# Mutating a minibinder against bacterial nicotinamidase

Target, bacterial nicotinamidase: MNEGPALIGWIVDAQVDFMDPQGRLYVKDLGDATDPGATLIVDTLREAAAWMREKCDLLVYTADWHGPEDEEIDLVSPDPLAGTYPPHCMGRSEDASERKGAAIIPEIRPTHPVVLAYDASPNAASVVAAEAVAQRRPVLIQKTRFDVFTGNAATESFLGALQDALGGSLAFVVIGVARDVCVTQAVDGMQARGYAVTAISDATWGLGLEPEVATLARWAQKGRVATLAELREPS

Starting binder: SKEEVFDFTEKLLLEGKTAEEVREEVIEYIKENEENFTEEDIKKQGILLKNLKKLIKRQDGDVEMVIYLLRKQMKLKQIFN

Binding outcomes were computed from predicted structures, and neither structures nor outcomes were measured.

1. The first mutant changed the binder's Phe80 to Leu in helix 4, where the ring lay against target residues Leu25, Pro78, Pro80, Tyr85 and Pro86. The predicted effect was neutral, and the starting design remained the running best. Leucine kept all those partners except Leu25, while binder Lys44 gained a salt bridge to target Asp74. A smaller hydrophobic side chain apparently sufficed.

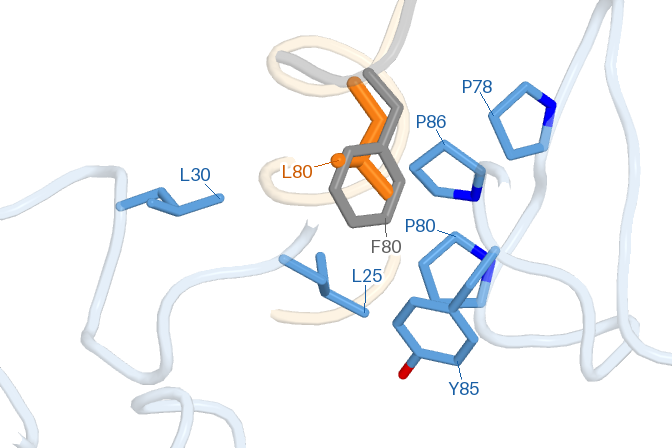
Phe80 to Leu, with the old side chain gray, the new one orange, and target Leu25, Leu30, Pro78, Pro80, Tyr85 and Pro86 blue. Only one of the repeated predictions is pictured each time, with dashes for its possible hydrogen bonds; the text counts only contacts that most of the models share.

2. Lys72 to Ala replaced a helix 4 residue that formed a salt bridge with target Asp29 and touched Leu209. The predicted effect was strongly negative. The binder could no longer be placed reliably, probably because alanine supplied neither the charge for Asp29 nor the long carbon chain for Leu209.

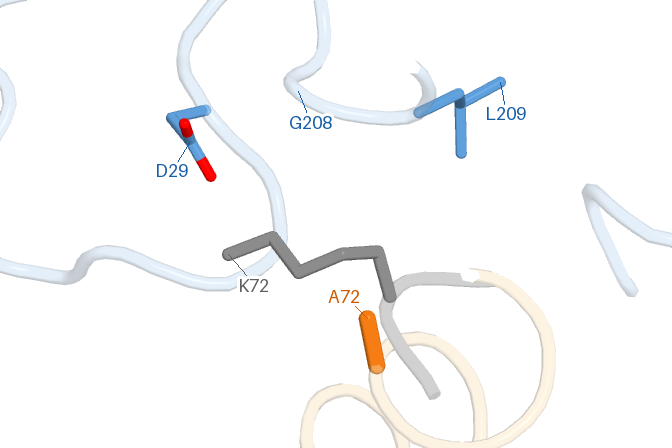
Lys72 to Ala, with target Asp29, Gly208 and Leu209.

3. Met65 to Tyr, also in helix 4, altered a side chain resting on target Pro211. This had a negative predicted effect. The bound position became uncertain, leaving no contacts to interpret, though a rigid ring may have fitted less easily than flexible methionine.

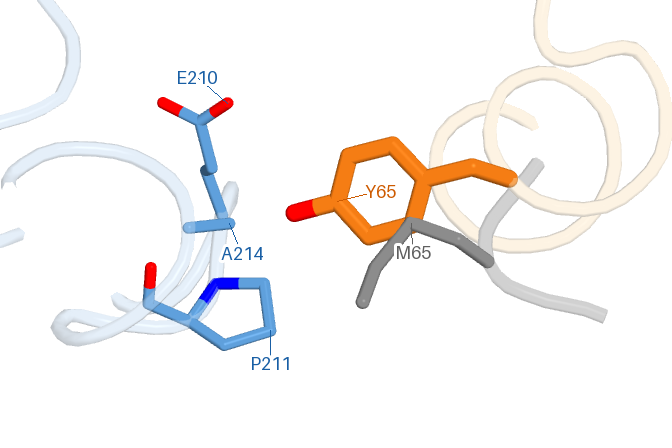
Met65 to Tyr, with target Glu210, Pro211 and Ala214.

4. Ser1 to Met changed the binder's N-terminal residue, which had no consistent partner on the target. The predicted effect was strongly positive, and this mutant became the running best. Met1 touched target Leu81 and made a hydrogen bond from its own backbone to Asp79, plausibly anchoring a loose end. Binder Lys44 gained contacts with target Ser77 and Asp79, while binder Glu40 approached the target's similarly charged Asp74. The binder's Asn51 and Met65 lost their contacts.

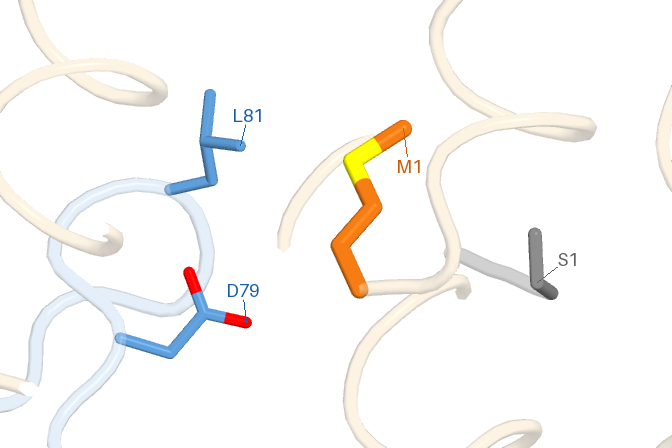
Ser1 to Met near target Asp79 and Leu81, with the old binder overlaid on the new pose.

5. With Met1 carried forward, Gln73 to Arg changed a helix 4 residue lying against target Pro80 and Leu81. The predicted effect was negligible, so glutamine stayed. Arginine also reached target Leu209, but it formed no salt bridge, and binder Leu76 lost touch with target Tyr85. The gain and loss may have cancelled.

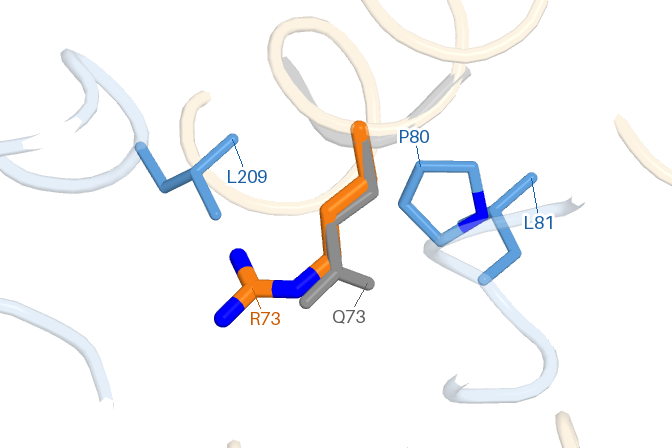
Gln73 to Arg, with target Pro80, Leu81 and Leu209.

6. Lys77 to Ala replaced a helix 4 side chain that touched target Asp79 and Pro80 and formed a salt bridge with the former. Here the predicted effect was negative. Alanine still met Asp79 but lost the salt bridge and Pro80, and binder Phe6 and Leu76 also shed contacts. It was probably too short to cover this part of the target loop.

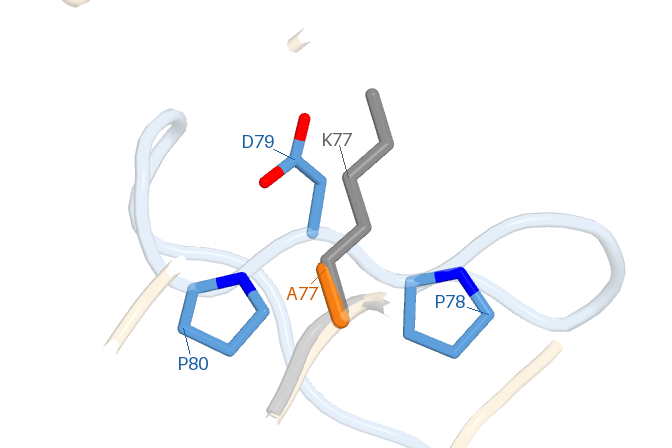
Lys77 to Ala, with target Pro78, Asp79 and Pro80.

7. Leu76 to Met altered a helix 4 residue nestled among target Leu30, Pro80, Tyr85 and Leu209. A large negative effect was predicted. Methionine traded target Leu30 for Leu207, and binder Lys44 lost contact with target Asp79. Since both side chains are hydrophobic, leucine's branched shape was the likely difference.

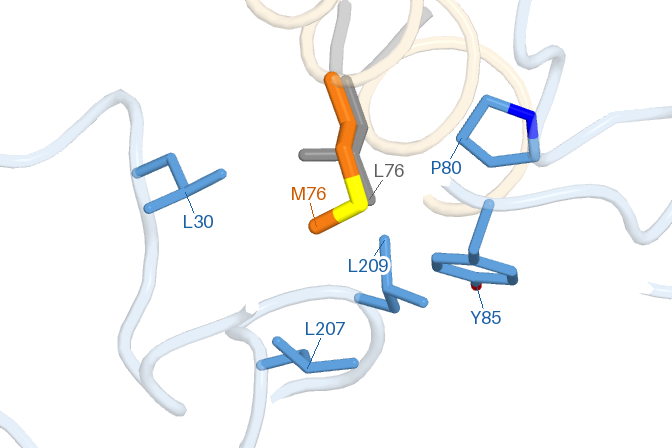
Leu76 to Met, with target Leu30, Pro80, Tyr85, Leu207 and Leu209.

8. Phe80 to Asp replaced the ring that now contacted target Leu25, Leu30, Pro78, Pro80, Tyr85 and Pro86. The predicted effect was sharply negative. No dependable bound arrangement emerged, presumably because burying a charge against this largely nonpolar patch was costly in a way that burying leucine had not been.

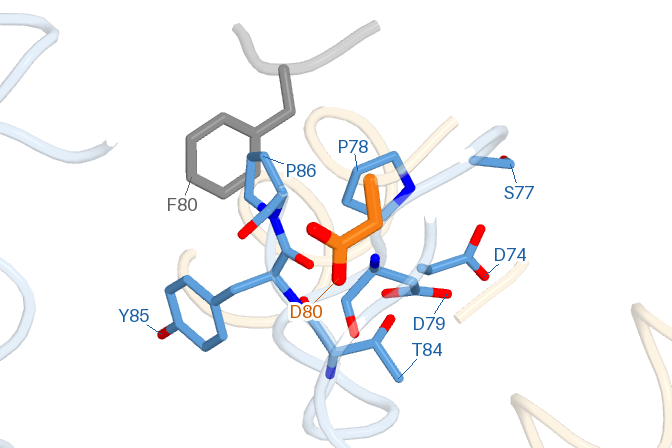
Phe80 to Asp overlaid on the earlier pose, with target residues including Pro78, Asp79, Tyr85 and Pro86.

9. Arg58 to Lys changed a helix 3 residue that formed a salt bridge with target Asp188 and touched Thr184 and the similarly charged Arg218. Its predicted effect was strongly negative. The model could not settle on a placement for the binder. Positive charge alone seemed insufficient, perhaps because lysine lacks arginine's reach and its flat, hydrogen-bonding guanidinium group.

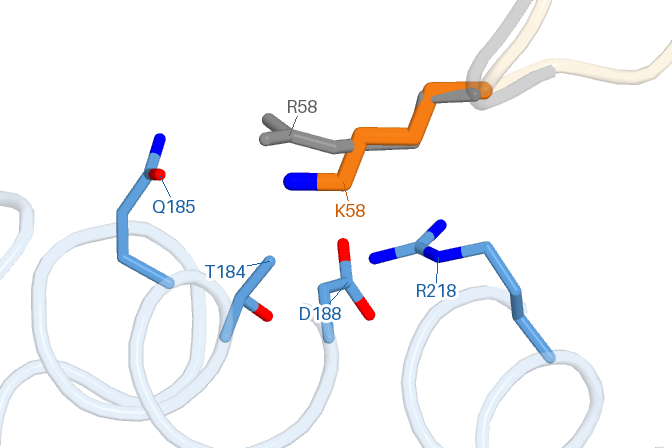
Arg58 to Lys overlaid on the earlier pose, with target Thr184, Gln185, Asp188 and Arg218.

10. Phe6 to Val, in helix 1, exchanged a ring that leaned on target Leu81. The predicted effect came out neutral, and phenylalanine was retained. Valine only grazed Leu81, and binder Leu70 lost its contact with the same residue. Other binder side chains around it may have made these contacts dispensable.

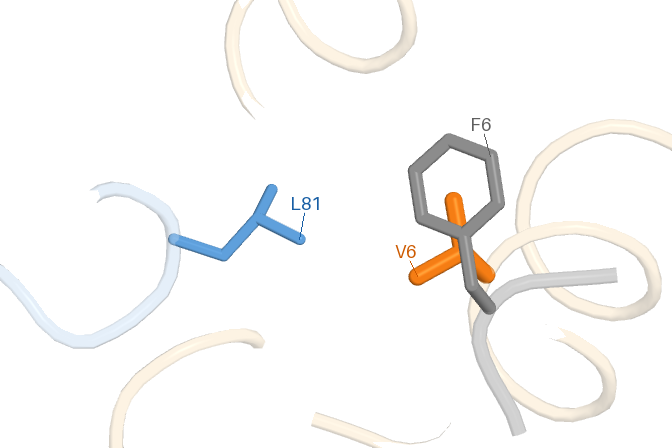
Phe6 to Val, with target Leu81.

11. Lys77 to His returned to the lysine that paired with target Asp79 and lay along Pro80. The mutation had a strongly negative predicted effect. Like alanine, histidine touched Asp79 without a salt bridge and missed Pro80, while binder Phe6 lost target Leu81. Poor coverage of the loop was again plausible, but the contacts did not explain why the penalty exceeded alanine's.

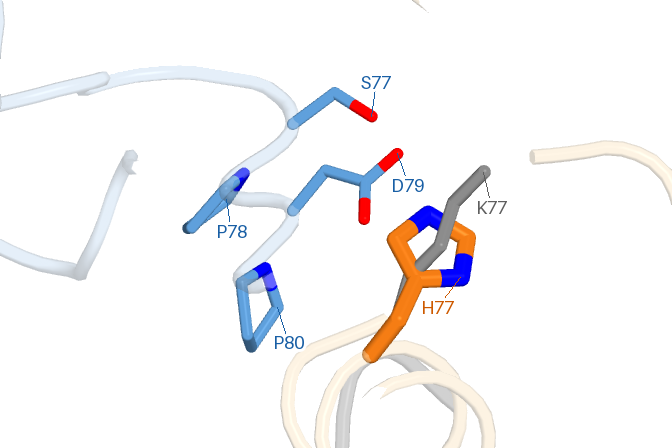
Lys77 to His, with target Ser77, Pro78, Asp79 and Pro80.

12. Leu48 to Phe changed a helix 3 residue in contact with target Leu81. The predicted effect was positive, making this the running best. Phenylalanine had the same partner, which its larger surface may have covered better. Binder Glu40 also moved away from target Asp74, while binder Lys44 lost its contacts with target Ser77 and Asp79, so the cause was uncertain.

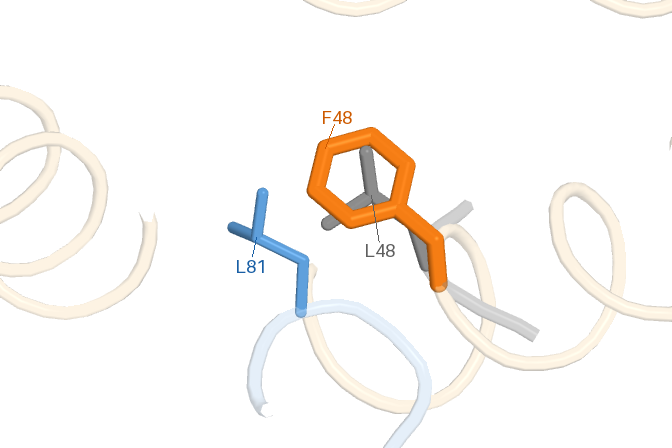
Leu48 to Phe, with target Leu81.

13. On the design carrying Met1 and Phe48, Leu69 to Ile altered a helix 4 residue touching target Glu210. A positive effect was predicted, and Ile69 joined the running best. Isoleucine still touched Glu210, while binder Met65 gained target Pro211 and Ala214. Branching nearer the backbone may have seated the helix better, even though binder Leu76 lost target Leu209 and binder Glu40 again neared target Asp74.

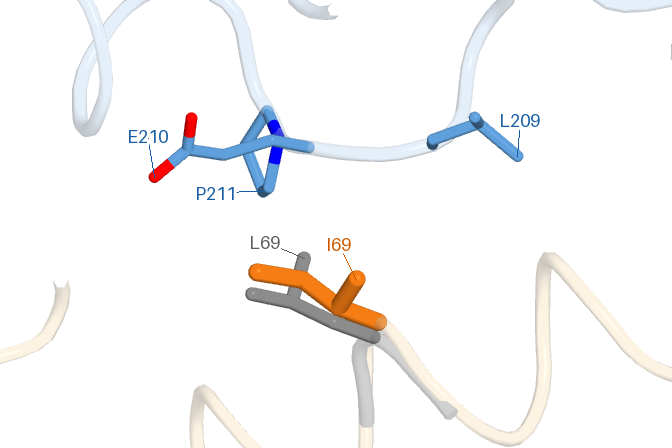
Leu69 to Ile, with target Leu209, Glu210 and Pro211.

14. Lys44 to Ser replaced a helix 3 residue that now formed a salt bridge with target Asp74, hydrogen-bonded to the Ser77 backbone and touched Ala82. The predicted effect was neutral, so lysine stayed. Serine kept only a faint contact with Ala82, suggesting that lysine's polar bonds offered little advantage over contact with water.

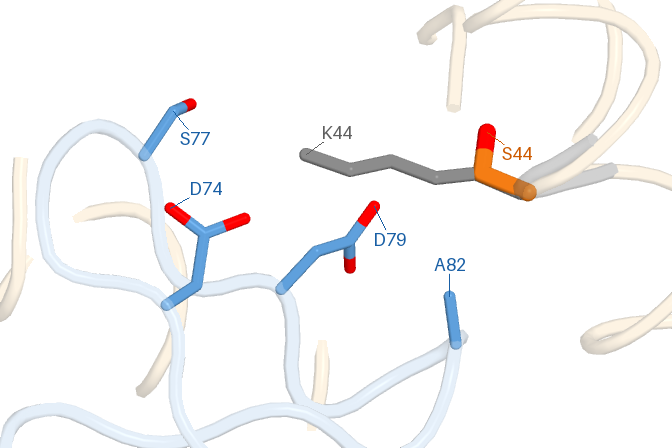
Lys44 to Ser, with target Asp74, Ser77, Asp79 and Ala82.

15. Asn51 to Glu changed another helix 3 residue, which had regained its hydrogen bond to the backbone of target Leu81. Essentially no effect was predicted, and the running best stood. Glutamate found no lasting partner, so that bond probably contributed little.

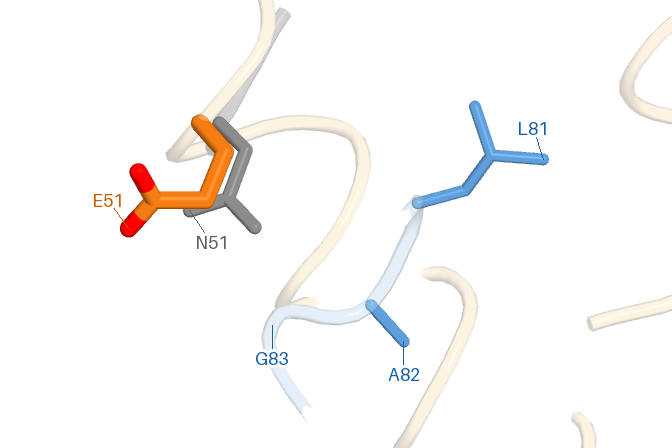
Asn51 to Glu, with target Leu81, Ala82 and Gly83.

16. Lys77 to Tyr again replaced the lysine that bridged to target Asp79 and touched Pro80. This time the predicted effect was neutral, and lysine was kept. Tyrosine lost the salt bridge but touched both residues, while binder Asn81 gained a hydrogen bond to target Ser77. Set beside alanine and histidine, this suggested that reaching Pro80 mattered more than charge, although the new bond or the intervening mutations may have compensated.

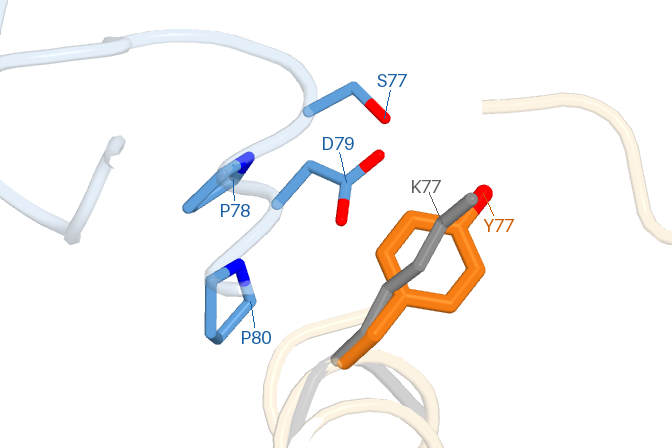
Lys77 to Tyr, with target Ser77, Pro78, Asp79 and Pro80.

17. Lys44 to Arg revisited the helix 3 residue engaging target Asp74, Ser77 and Ala82. Its predicted effect was negligible, leaving the running best unchanged. Arginine reproduced lysine's interactions, and together with the serine result this pointed to a tolerant position.

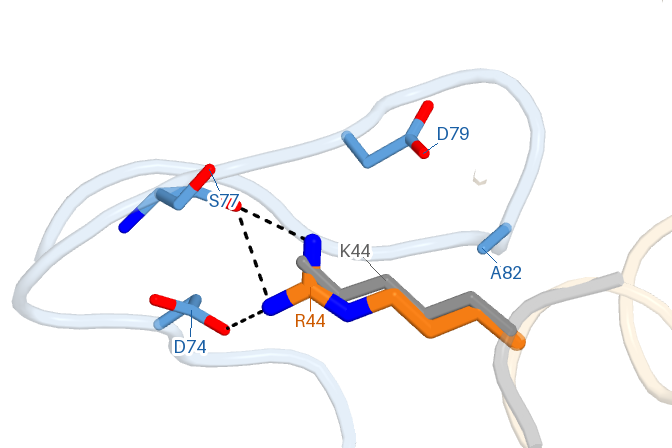
Lys44 to Arg, with target Asp74, Ser77, Asp79 and Ala82.

The best design overall combined Ser1 to Met, Leu48 to Phe and Leu69 to Ile. Their joint predicted effect relative to the start was strongly positive, and the interface was modelled with confidence.

Final binder: MKEEVFDFTEKLLLEGKTAEEVREEVIEYIKENEENFTEEDIKKQGIFLKNLKKLIKRQDGDVEMVIYILRKQMKLKQIFN

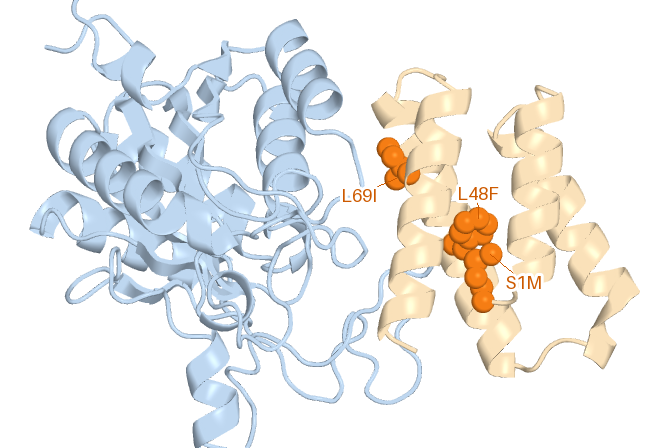
The final complex, with the target pale blue, the binder pale orange and the side chains that differ from the start as orange spheres.

Against this target, the predictions favored a binder whose helix 4 lay across the loops bearing target Leu30, Pro80 and Leu209. On that helix they preferred lysine at 72 to pair with target Asp29, leucine at 76, isoleucine at 69, and a hydrophobic residue such as phenylalanine or leucine at 80. Position 77 did best with lysine or tyrosine, which reached both target Asp79 and Pro80. Elsewhere, they favored arginine at binder position 58 opposite target Asp188, and methionine at 1 and phenylalanine at 48 around target Leu81. Binder positions 6, 44, 51 and 73 tolerated the mutations tried.

The predictions argued against a negative charge at binder position 80, alanine at 72, alanine or histidine at 77, and tyrosine at 65. They also strongly disfavored Arg58 to Lys and Leu76 to Met, where the target appeared to need a particular side-chain shape as well as matching charge or hydrophobicity.